The target is a lytic transglycosylase domain-containing protein from Erwiniaceae.

Target sequence: MKLDDMKRFVFLGCMMIIMCHAKASDECFQTAGQRYHISPYLLKSIALVESGNSTKSININRDRKGKVISLDYGVMQINDMHFTELRRLGIPTSSKDLLEKKCLNIQIGAWILAQHLRHCGQTWECLGSYNAGFSKKNKLLRNIYARKVYATWLKIRER

Starting minibinder: MSLEEVEKAMNKALEKYINGEISKAELMEEEYEIFKEAEKEFLEDDDVSEDQKEEVNEAMDELAEIVEELKEAEK

Modelled complex:
């Protein structure tokens, strides 16, 4: 394996997204990161990209005819497609909870990200599926999203 | 630019950064330009919907803003 390939694997391969820093984030990000083995800085970077770290952010997803198909809620922009599985797991979740309970929102966002990384690998591109899903046509979008998260992470690390 | 060409170009940029030839902001700026070149082929693809083309354009604009902020932070 060439040195360039190994260095690329460090960036695009499984970084584990574990950038341990004791002062990375508030308690909600720290707790979720510990539970799901994801860097609290990475979770905060996703929150900044998704909502500007705003607990009351709502995004409306529409089809081509303008019909509402789903909503994204709160700091991690949790899609309501997850409500059925969360309730089956004994986590009664409402839109109100996702907007009012910041730590719950972040826990669910970390849980979703962990599932995505298990599905397509511990890679920056796979992280991009948090936003752009798994469709082959969205490979460019996944990579762009991952770089927005990475650039945001660099910014918050620079102080 | 094909995805294989994107990966090769990204590896070259990363090597420069690791060798100390460019900064973090310069690396991200070079990566932005690589994605911009890849975007040209994406936007010309008739099988790509106009909604997807707009989504990519918006994502690229947001990336550009973050890169500019990173450049300013290094000054």
């Amino acid at each position: 394996m060439k040195l360039d390939d190994m260095k690329r694997f460090v960036f695009l391969g499984c970084m584990m997204i574990i950038m341990c820093h004791a002062k990375a984030s508030d308690e909600c990000f720290q707790t979720a990161g510990q539970r799901y083995h994801i860097s609290p800085y990475l979770l905060k970077s996703i929150a900044l990209v998704e909502s500007g770290n705003s607990t009351k952010s709502i995004n409306i997803n529409r089809d081509r005819k303008g019909k509402v198909i789903s909503l994204d809620y709160g700091v991690m922009q949790i899609n309501d497609m997850h409500f059925t599985e969360l309730r089956r797991l004994g986590i009664p979740t409402s839109s109100k909870d996702l907007l009012e309970k910041k730590c719950l929102n972040i826990q669910i966002g970390a849980w979703i990200l962990a599932q995505h990384l298990r599905h397509c690998g511990q890679t920056w591109e796979c992280l991009g599926s948090y936003n752009a899903g798994f469709s082959k046509k969205n490979k460019l979008l996944r990579n762009i999203y991952a770089r927005k998260v990475y650039a945001t992470w660099l910014k918050i690390r620079e102080r | 630019m094909s995805l294989e060409e994107v990966e090769k170009a990204m590896n070259k940029a990363l090597e420069k950064y690791i060798n100390g030839e460019i900064s973090k902001a310069e690396l991200m700026e070079e990566e932005y330009e690589i994605f911009k070149e890849a975007e040209k082929e994406f936007l010309e693809d008739d099988d790509v919907s106009e909604d997807q083309k707009e989504e990519v354009n918006e994502a690229m604009d947001e990336l550009a803003e973050i890169v500019e902020e990173l450049k300013e932070a290094e000054k």

Every structure and outcome here is a computer prediction, and none is a lab measurement.

## Position 15

What's the verdict on the binder swap E15R: a help, a hindrance, or neither? A predicted hindrance. It reverses a charge on the binder's first helix, but neither version settles into a reliable pose, so there are no contacts to explain why. The starting design remains the template.

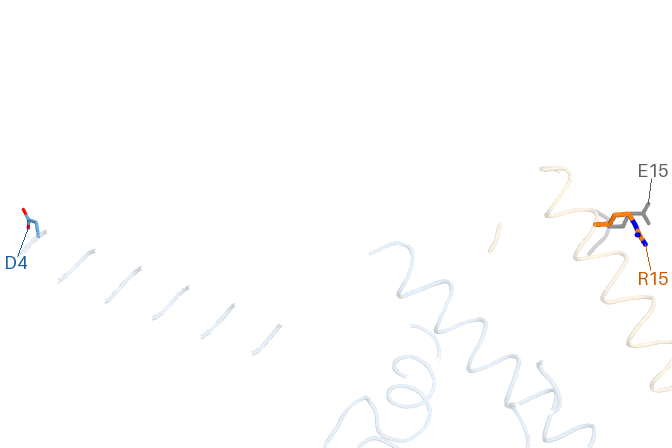
E15R near target Asp4, with the old side chain in gray, the new one in orange and target residues in blue. These views use one predicted model apiece and draw its polar contacts as dashes; the text goes by what most predictions agree on, which may be fewer bonds.

## Position 19

Is predicted binding preserved, improved, or reduced by N19W? Reduced. A bulky aromatic replaces a small polar side chain on the first helix. The pose is still uncertain, leaving the cause unclear.

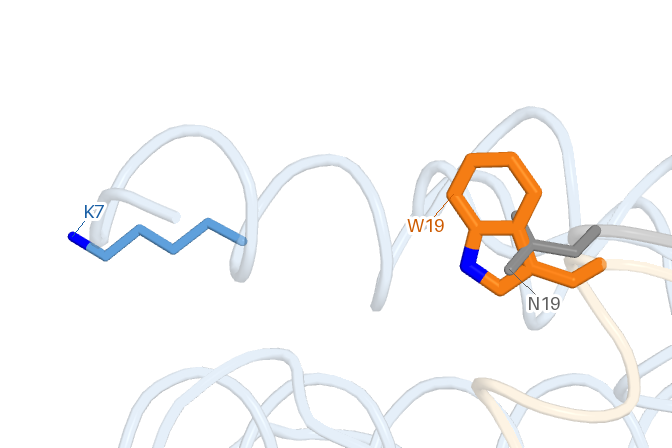
N19W near target Lys7.

## Positions 3 and 31

Should L3M with E31D count as a gain-of-binding mutant? Yes, it gains predicted binding, and a credible pose appears. Met3, on the first helix, rests against the target's Lys139 and Leu140. Asp31, on the second, forms a salt bridge with target Arg147. Both pairings make chemical sense, but neither swap is tested alone. This mutant becomes the template.

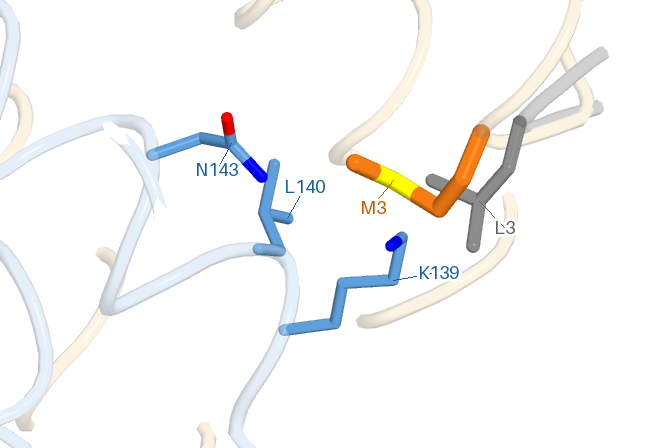
L3M with target Lys139, Leu140 and Asn143.

## Positions 66 and 70

Do I66A and L70M help, hinder, or do neither? They are predicted to hinder badly. In the template's third helix, Ile66 lies against target Lys148 and Ala151, and Leu70 against Lys155. The mutant has no dependable pose. Trimming one side chain and making the other more flexible may loosen this end of the helix.

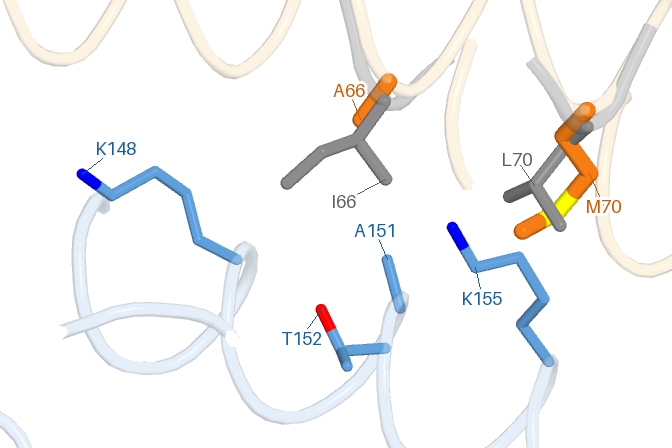
L70M and I66A laid onto the earlier pose, with target Lys148, Ala151, Thr152 and Lys155.

## Positions 39 and 50

What happens to binding after E39Y and E50Y? It is greatly reduced in the prediction. Glu39 only grazes target Leu140, and Glu50 only grazes Arg64, yet with tyrosines the pose becomes uncertain. Such faint contacts don't explain a loss this large.

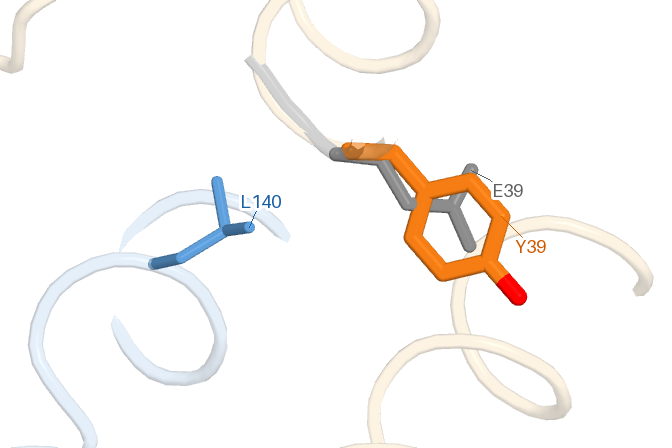
E39Y laid onto the earlier pose, with target Leu140.

## Position 70

Is L70F a gain-of-binding swap? Yes, a predicted gain. Where leucine meets target Lys155, phenylalanine also reaches Ala151 and Leu154. The broad ring probably covers this nonpolar patch better. Elsewhere, binder Leu14 picks up target Tyr150 as Met28 lets it go, and binder Leu63 slips off Lys148. Phe70 joins the template.

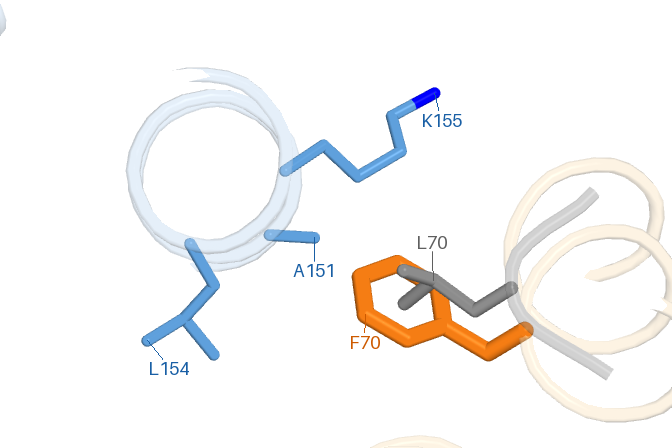
L70F with target Ala151, Leu154 and Lys155.

## Positions 35, 42, 52 and 55

What's the verdict on F35S, F42H, Q52T and E55W together? A major predicted hindrance, with no trustworthy pose. In the template, Phe35 nestles among target Leu140, Asn143, Ile144 and Arg147. Phe42 leans on Leu140, Gln52 hydrogen-bonds to Asn138, and Glu55 lies against Leu141. Losing the phenylalanines plausibly strips cover from a hydrophobic patch, though no single swap can be blamed.

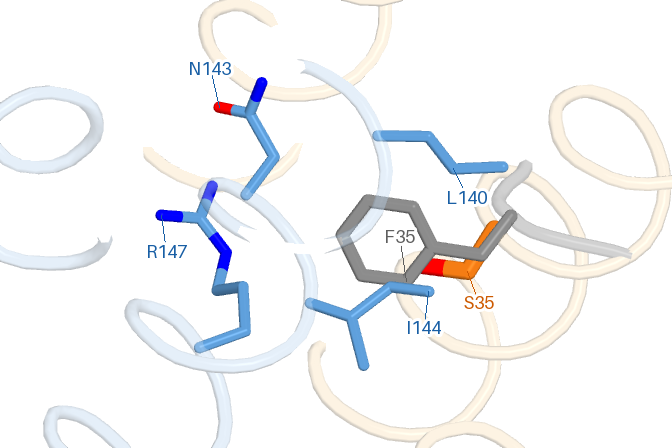
F35S laid onto the earlier pose, with target Leu140, Asn143, Ile144 and Arg147.

## Positions 35 and 51

Is binding preserved, improved, or reduced with F35M and D51A? Sharply reduced, by prediction. Met35 keeps target Asn143 and Ile144 but misses Leu140 and Arg147, while Ala51 only brushes Arg64, which the aspartate lay against. Other contacts shift too, with binder Ala38 leaving Leu140. Methionine may be a poor substitute for a flat ring, but the lost charge could also matter.

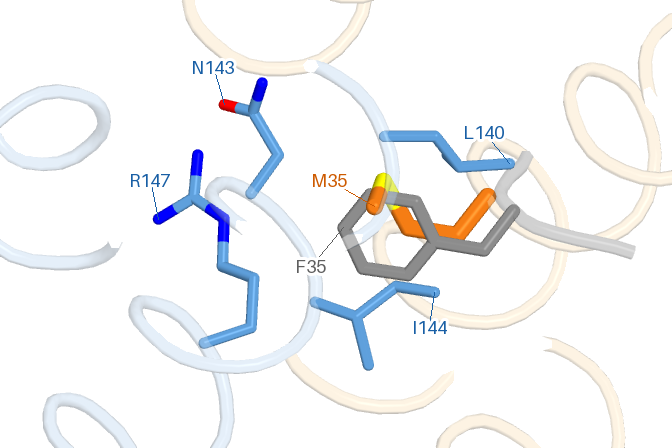
F35M with target Leu140, Asn143, Ile144 and Arg147.

## Position 66

Does I66W qualify as a gain of binding? No, it is predicted to lose binding. Ile66 sits against target Lys148, whereas tryptophan meets Val49 and Thr152 instead. Binder Met60 also loses target Ile144. The large ring seems unable to fill the isoleucine's role.

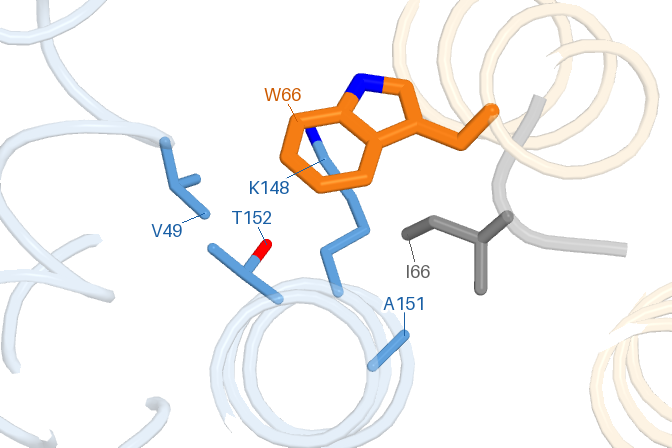
I66W with target Val49, Lys148, Ala151 and Thr152.

## Position 24

Is K24M a help, a hindrance, or neither? A severe predicted hindrance, leaving no reliable pose. Lys24, on the second helix, lies along target Leu154 and forms a salt bridge with Glu158. Methionine offers a similar greasy stem without the charge, which suggests the salt bridge is an important anchor.

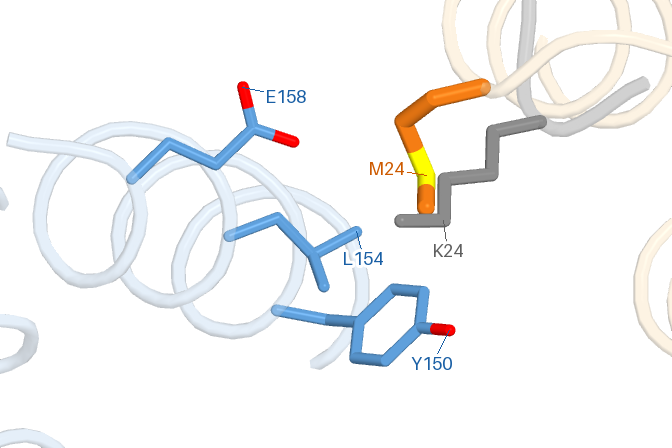
K24M with target Tyr150, Leu154 and Glu158.

## Position 10

How does binding fare after M10L? It is greatly improved in the prediction. Both side chains contact target Asn143 and Arg147, and a backbone hydrogen bond to Arg147 persists. Binder Glu7 gains a hydrogen bond to Asn143, while Met60 loses Ile144. The less flexible leucine may seat the first helix better, though the contacts hardly account for so large a gain. Leu10 enters the template.

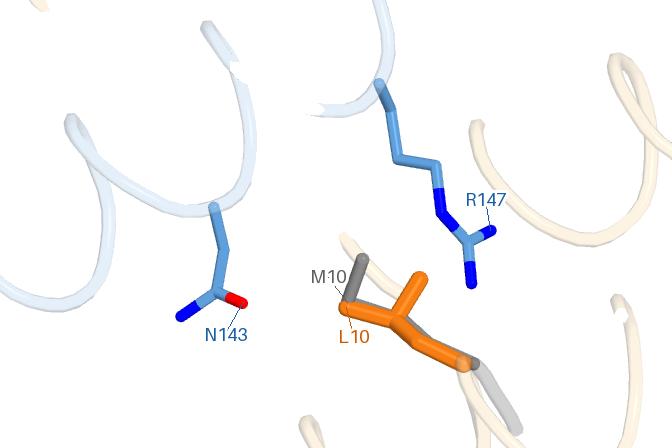
M10L with target Asn143 and Arg147.

## Positions 10, 27, 59 and 69

Do L10F, L27F, A59K and E69H make a gain-of-binding mutant? No, predicted binding falls steeply. Phe10 trades target Asn143 for Tyr150 and loses the backbone hydrogen bond to Arg147, and Glu7's bond to Asn143 goes too. Phe27 adds Leu154 to its Tyr150 contact. Lys59 still meets Ile144 but brings positive charge near target Lys148, and His69 gives up the salt bridge to Lys155. Several of these changes could contribute.

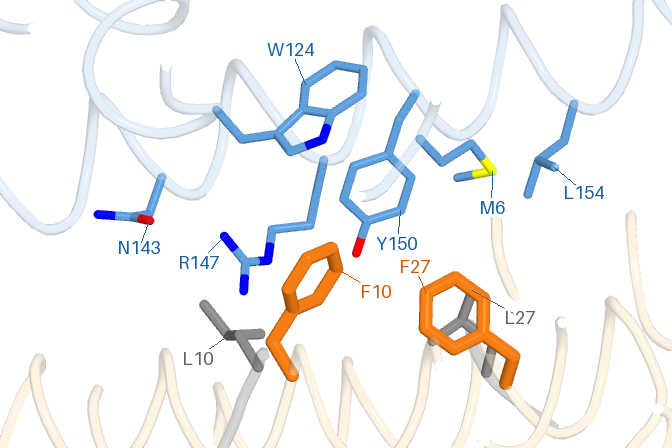
L10F and L27F with target residues including Asn143, Arg147, Tyr150 and Leu154.

## Positions 10, 38, 51 and 56

What's the verdict on L10F, A38Q, D51P and V56A? A large predicted hindrance. Phe10 again touches target Arg147 without the backbone hydrogen bond, and both it and Glu7 lose Asn143. Ala56 only skims Leu141, where valine covered Leu140 and Leu141. Gln38 stays marginal to Leu140, and Pro51 moves against Arg64. The repeated pattern hints that phenylalanine is too bulky at position 10, though it is never tested alone.

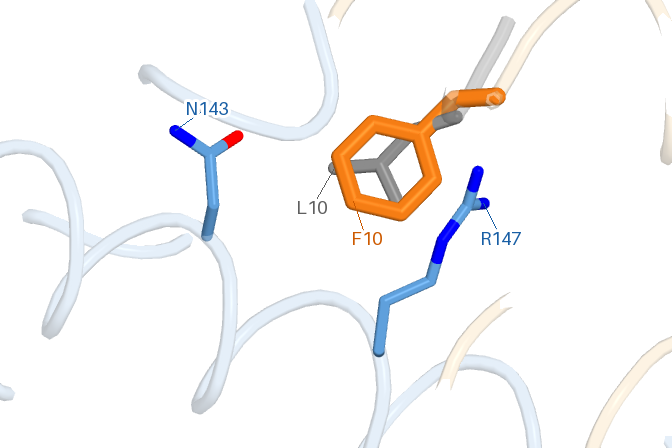
L10F with target Asn143 and Arg147.

## Position 62

Is binding preserved, improved, or reduced by E62D? Preserved, as modelled. The shorter acid keeps the salt bridge to target Lys148 and nestles against it, while binder Asp51 gains a bridge to Arg64. Either acid appears to serve, and the template keeps Glu62.

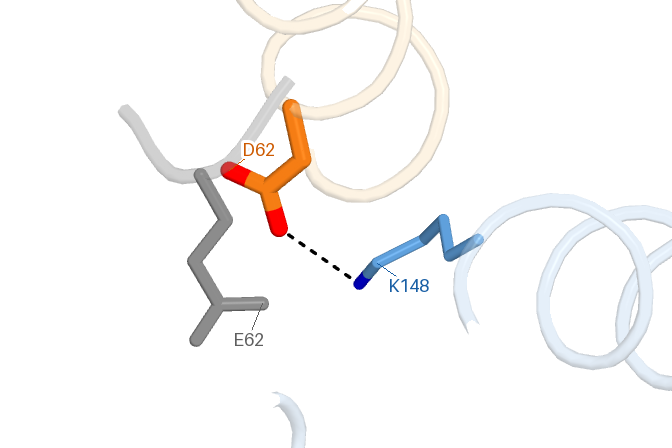
E62D with target Lys148.

## Positions 10 and 56

Should L10Q with V56M count as a gain? No, it is a heavy predicted loss. Gln10 keeps its contact and backbone hydrogen bond with target Arg147, but both it and Glu7 lose Asn143. Met56 adds Ile144 to the Leu140 and Leu141 that valine touches. Glutamine may be too polar for its spot, or methionine may crowd its neighbors.

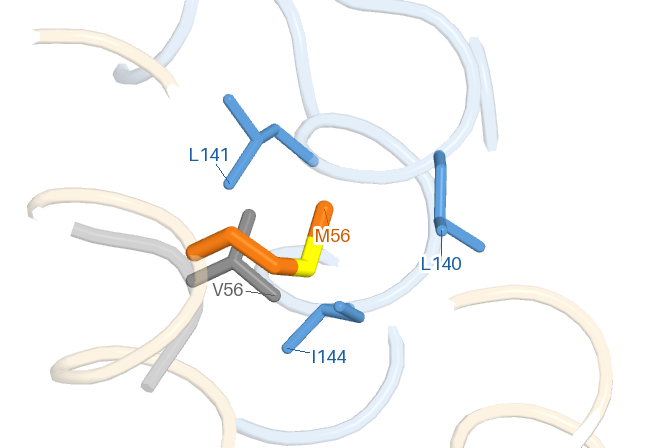
V56M with target Leu140, Leu141 and Ile144.

## Position 54

Does E54D help, hinder, or do neither? Neither, really, in the prediction. Glu54 has no lasting partner on the target, while Asp54 forms a salt bridge with Arg64, and binder Met60 regains Ile144. A bridge to a loop arginine may be too exposed to add much. The template is unchanged.

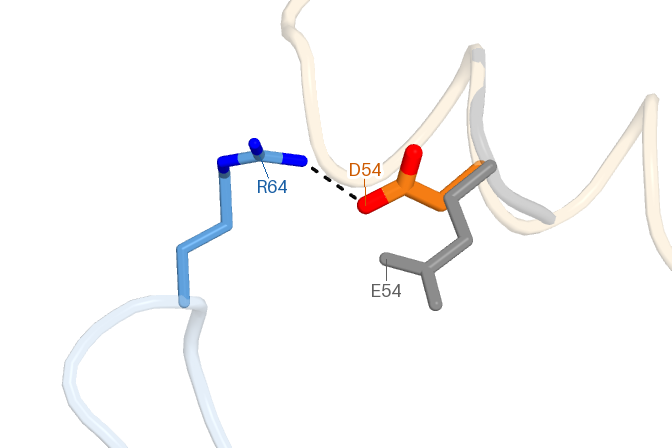
E54D with target Arg64, the old binder laid onto the new pose.

## Position 23

What does S23T do to binding? Predicted binding is preserved. Neither side chain in this binder loop makes steady contact with the target. Elsewhere, binder Asp45 pairs with target Lys137, Met60 finds Ile144 and Phe70 loses Leu154, to little net effect. Ser23 stays.

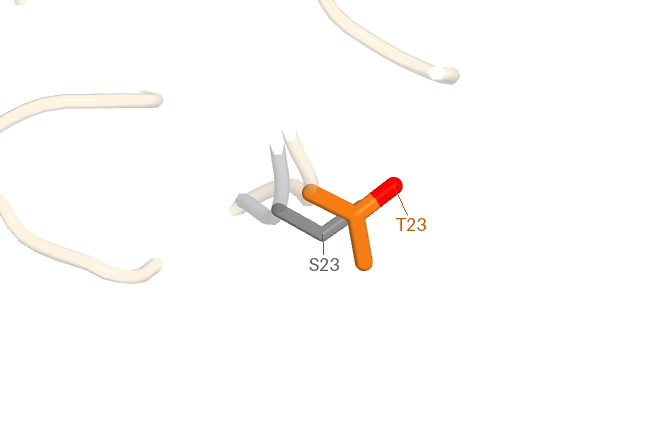
S23T, with no target residue close enough to draw.

## Positions 11, 14, 28 and 63

Are N11D, L14A, M28I and L63F a gain-of-binding combination? Yes, they gain predicted binding. Asn11 only grazed target Arg147, whereas Asp11 touches Met1. Ala14 meets Met1 and Met6 in place of leucine's contact with Tyr150. Ile28 keeps Ala151, and Phe63 lies against Arg147 and Lys148, where leucine just brushed Lys148. Binder Asp51 also bridges to Arg64, while Phe70 loses Leu154. Contact with the target's N-terminus and fuller packing at position 63 could both help, so all four swaps are carried forward together.

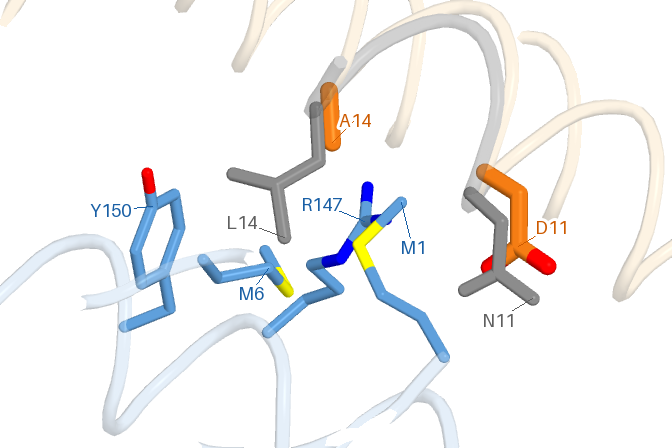
L14A and N11D with target Met1, Met6, Arg147 and Tyr150.

## What the predictions favor

That mutant is the best design overall, with a confidently modelled interface and far better predicted binding than the start. It carries L3M, M10L, N11D, L14A, M28I, E31D, L63F and L70F.

Final sequence: MSMEEVEKALDKAAEKYINGEISKAELIEEDYEIFKEAEKEFLEDDDVSEDQKEEVNEAMDEFAEIVEEFKEAEK

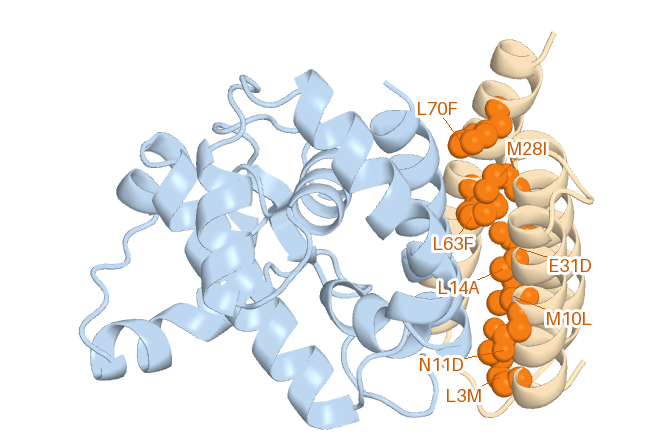
The final complex, with the target in pale blue, the binder in pale orange and side chains changed from the start as orange spheres.

The predictions favor nonpolar cover along the target's helical stretch from Lys139 to Glu158. Binder Phe35 sits among Leu140, Asn143, Ile144 and Arg147, with Met3, Phe42, Val56 and Ala59 around the same patch. Further along, Phe63 and Ile66 lie against Lys148, and Phe70 against Ala151 and Lys155. Single swaps support leucine over methionine at binder position 10, isoleucine over tryptophan at 66, and phenylalanine over leucine at 70.

They also favor complementary charges: binder Lys24 facing target Glu158, and acids at binder positions 31, 62 and 69 facing Arg147, Lys148 and Lys155. Lys24 has the clearest support, while an added bridge to Arg64 brings no evident benefit.

Above all, avoid removing the charge at position 24 or putting tryptophan at 66. Mutants with several swaps also argue, less directly, against replacing Phe35, putting phenylalanine or glutamine at 10, shrinking Val56 or Ile66, and placing a positive charge beside the target's Lys148.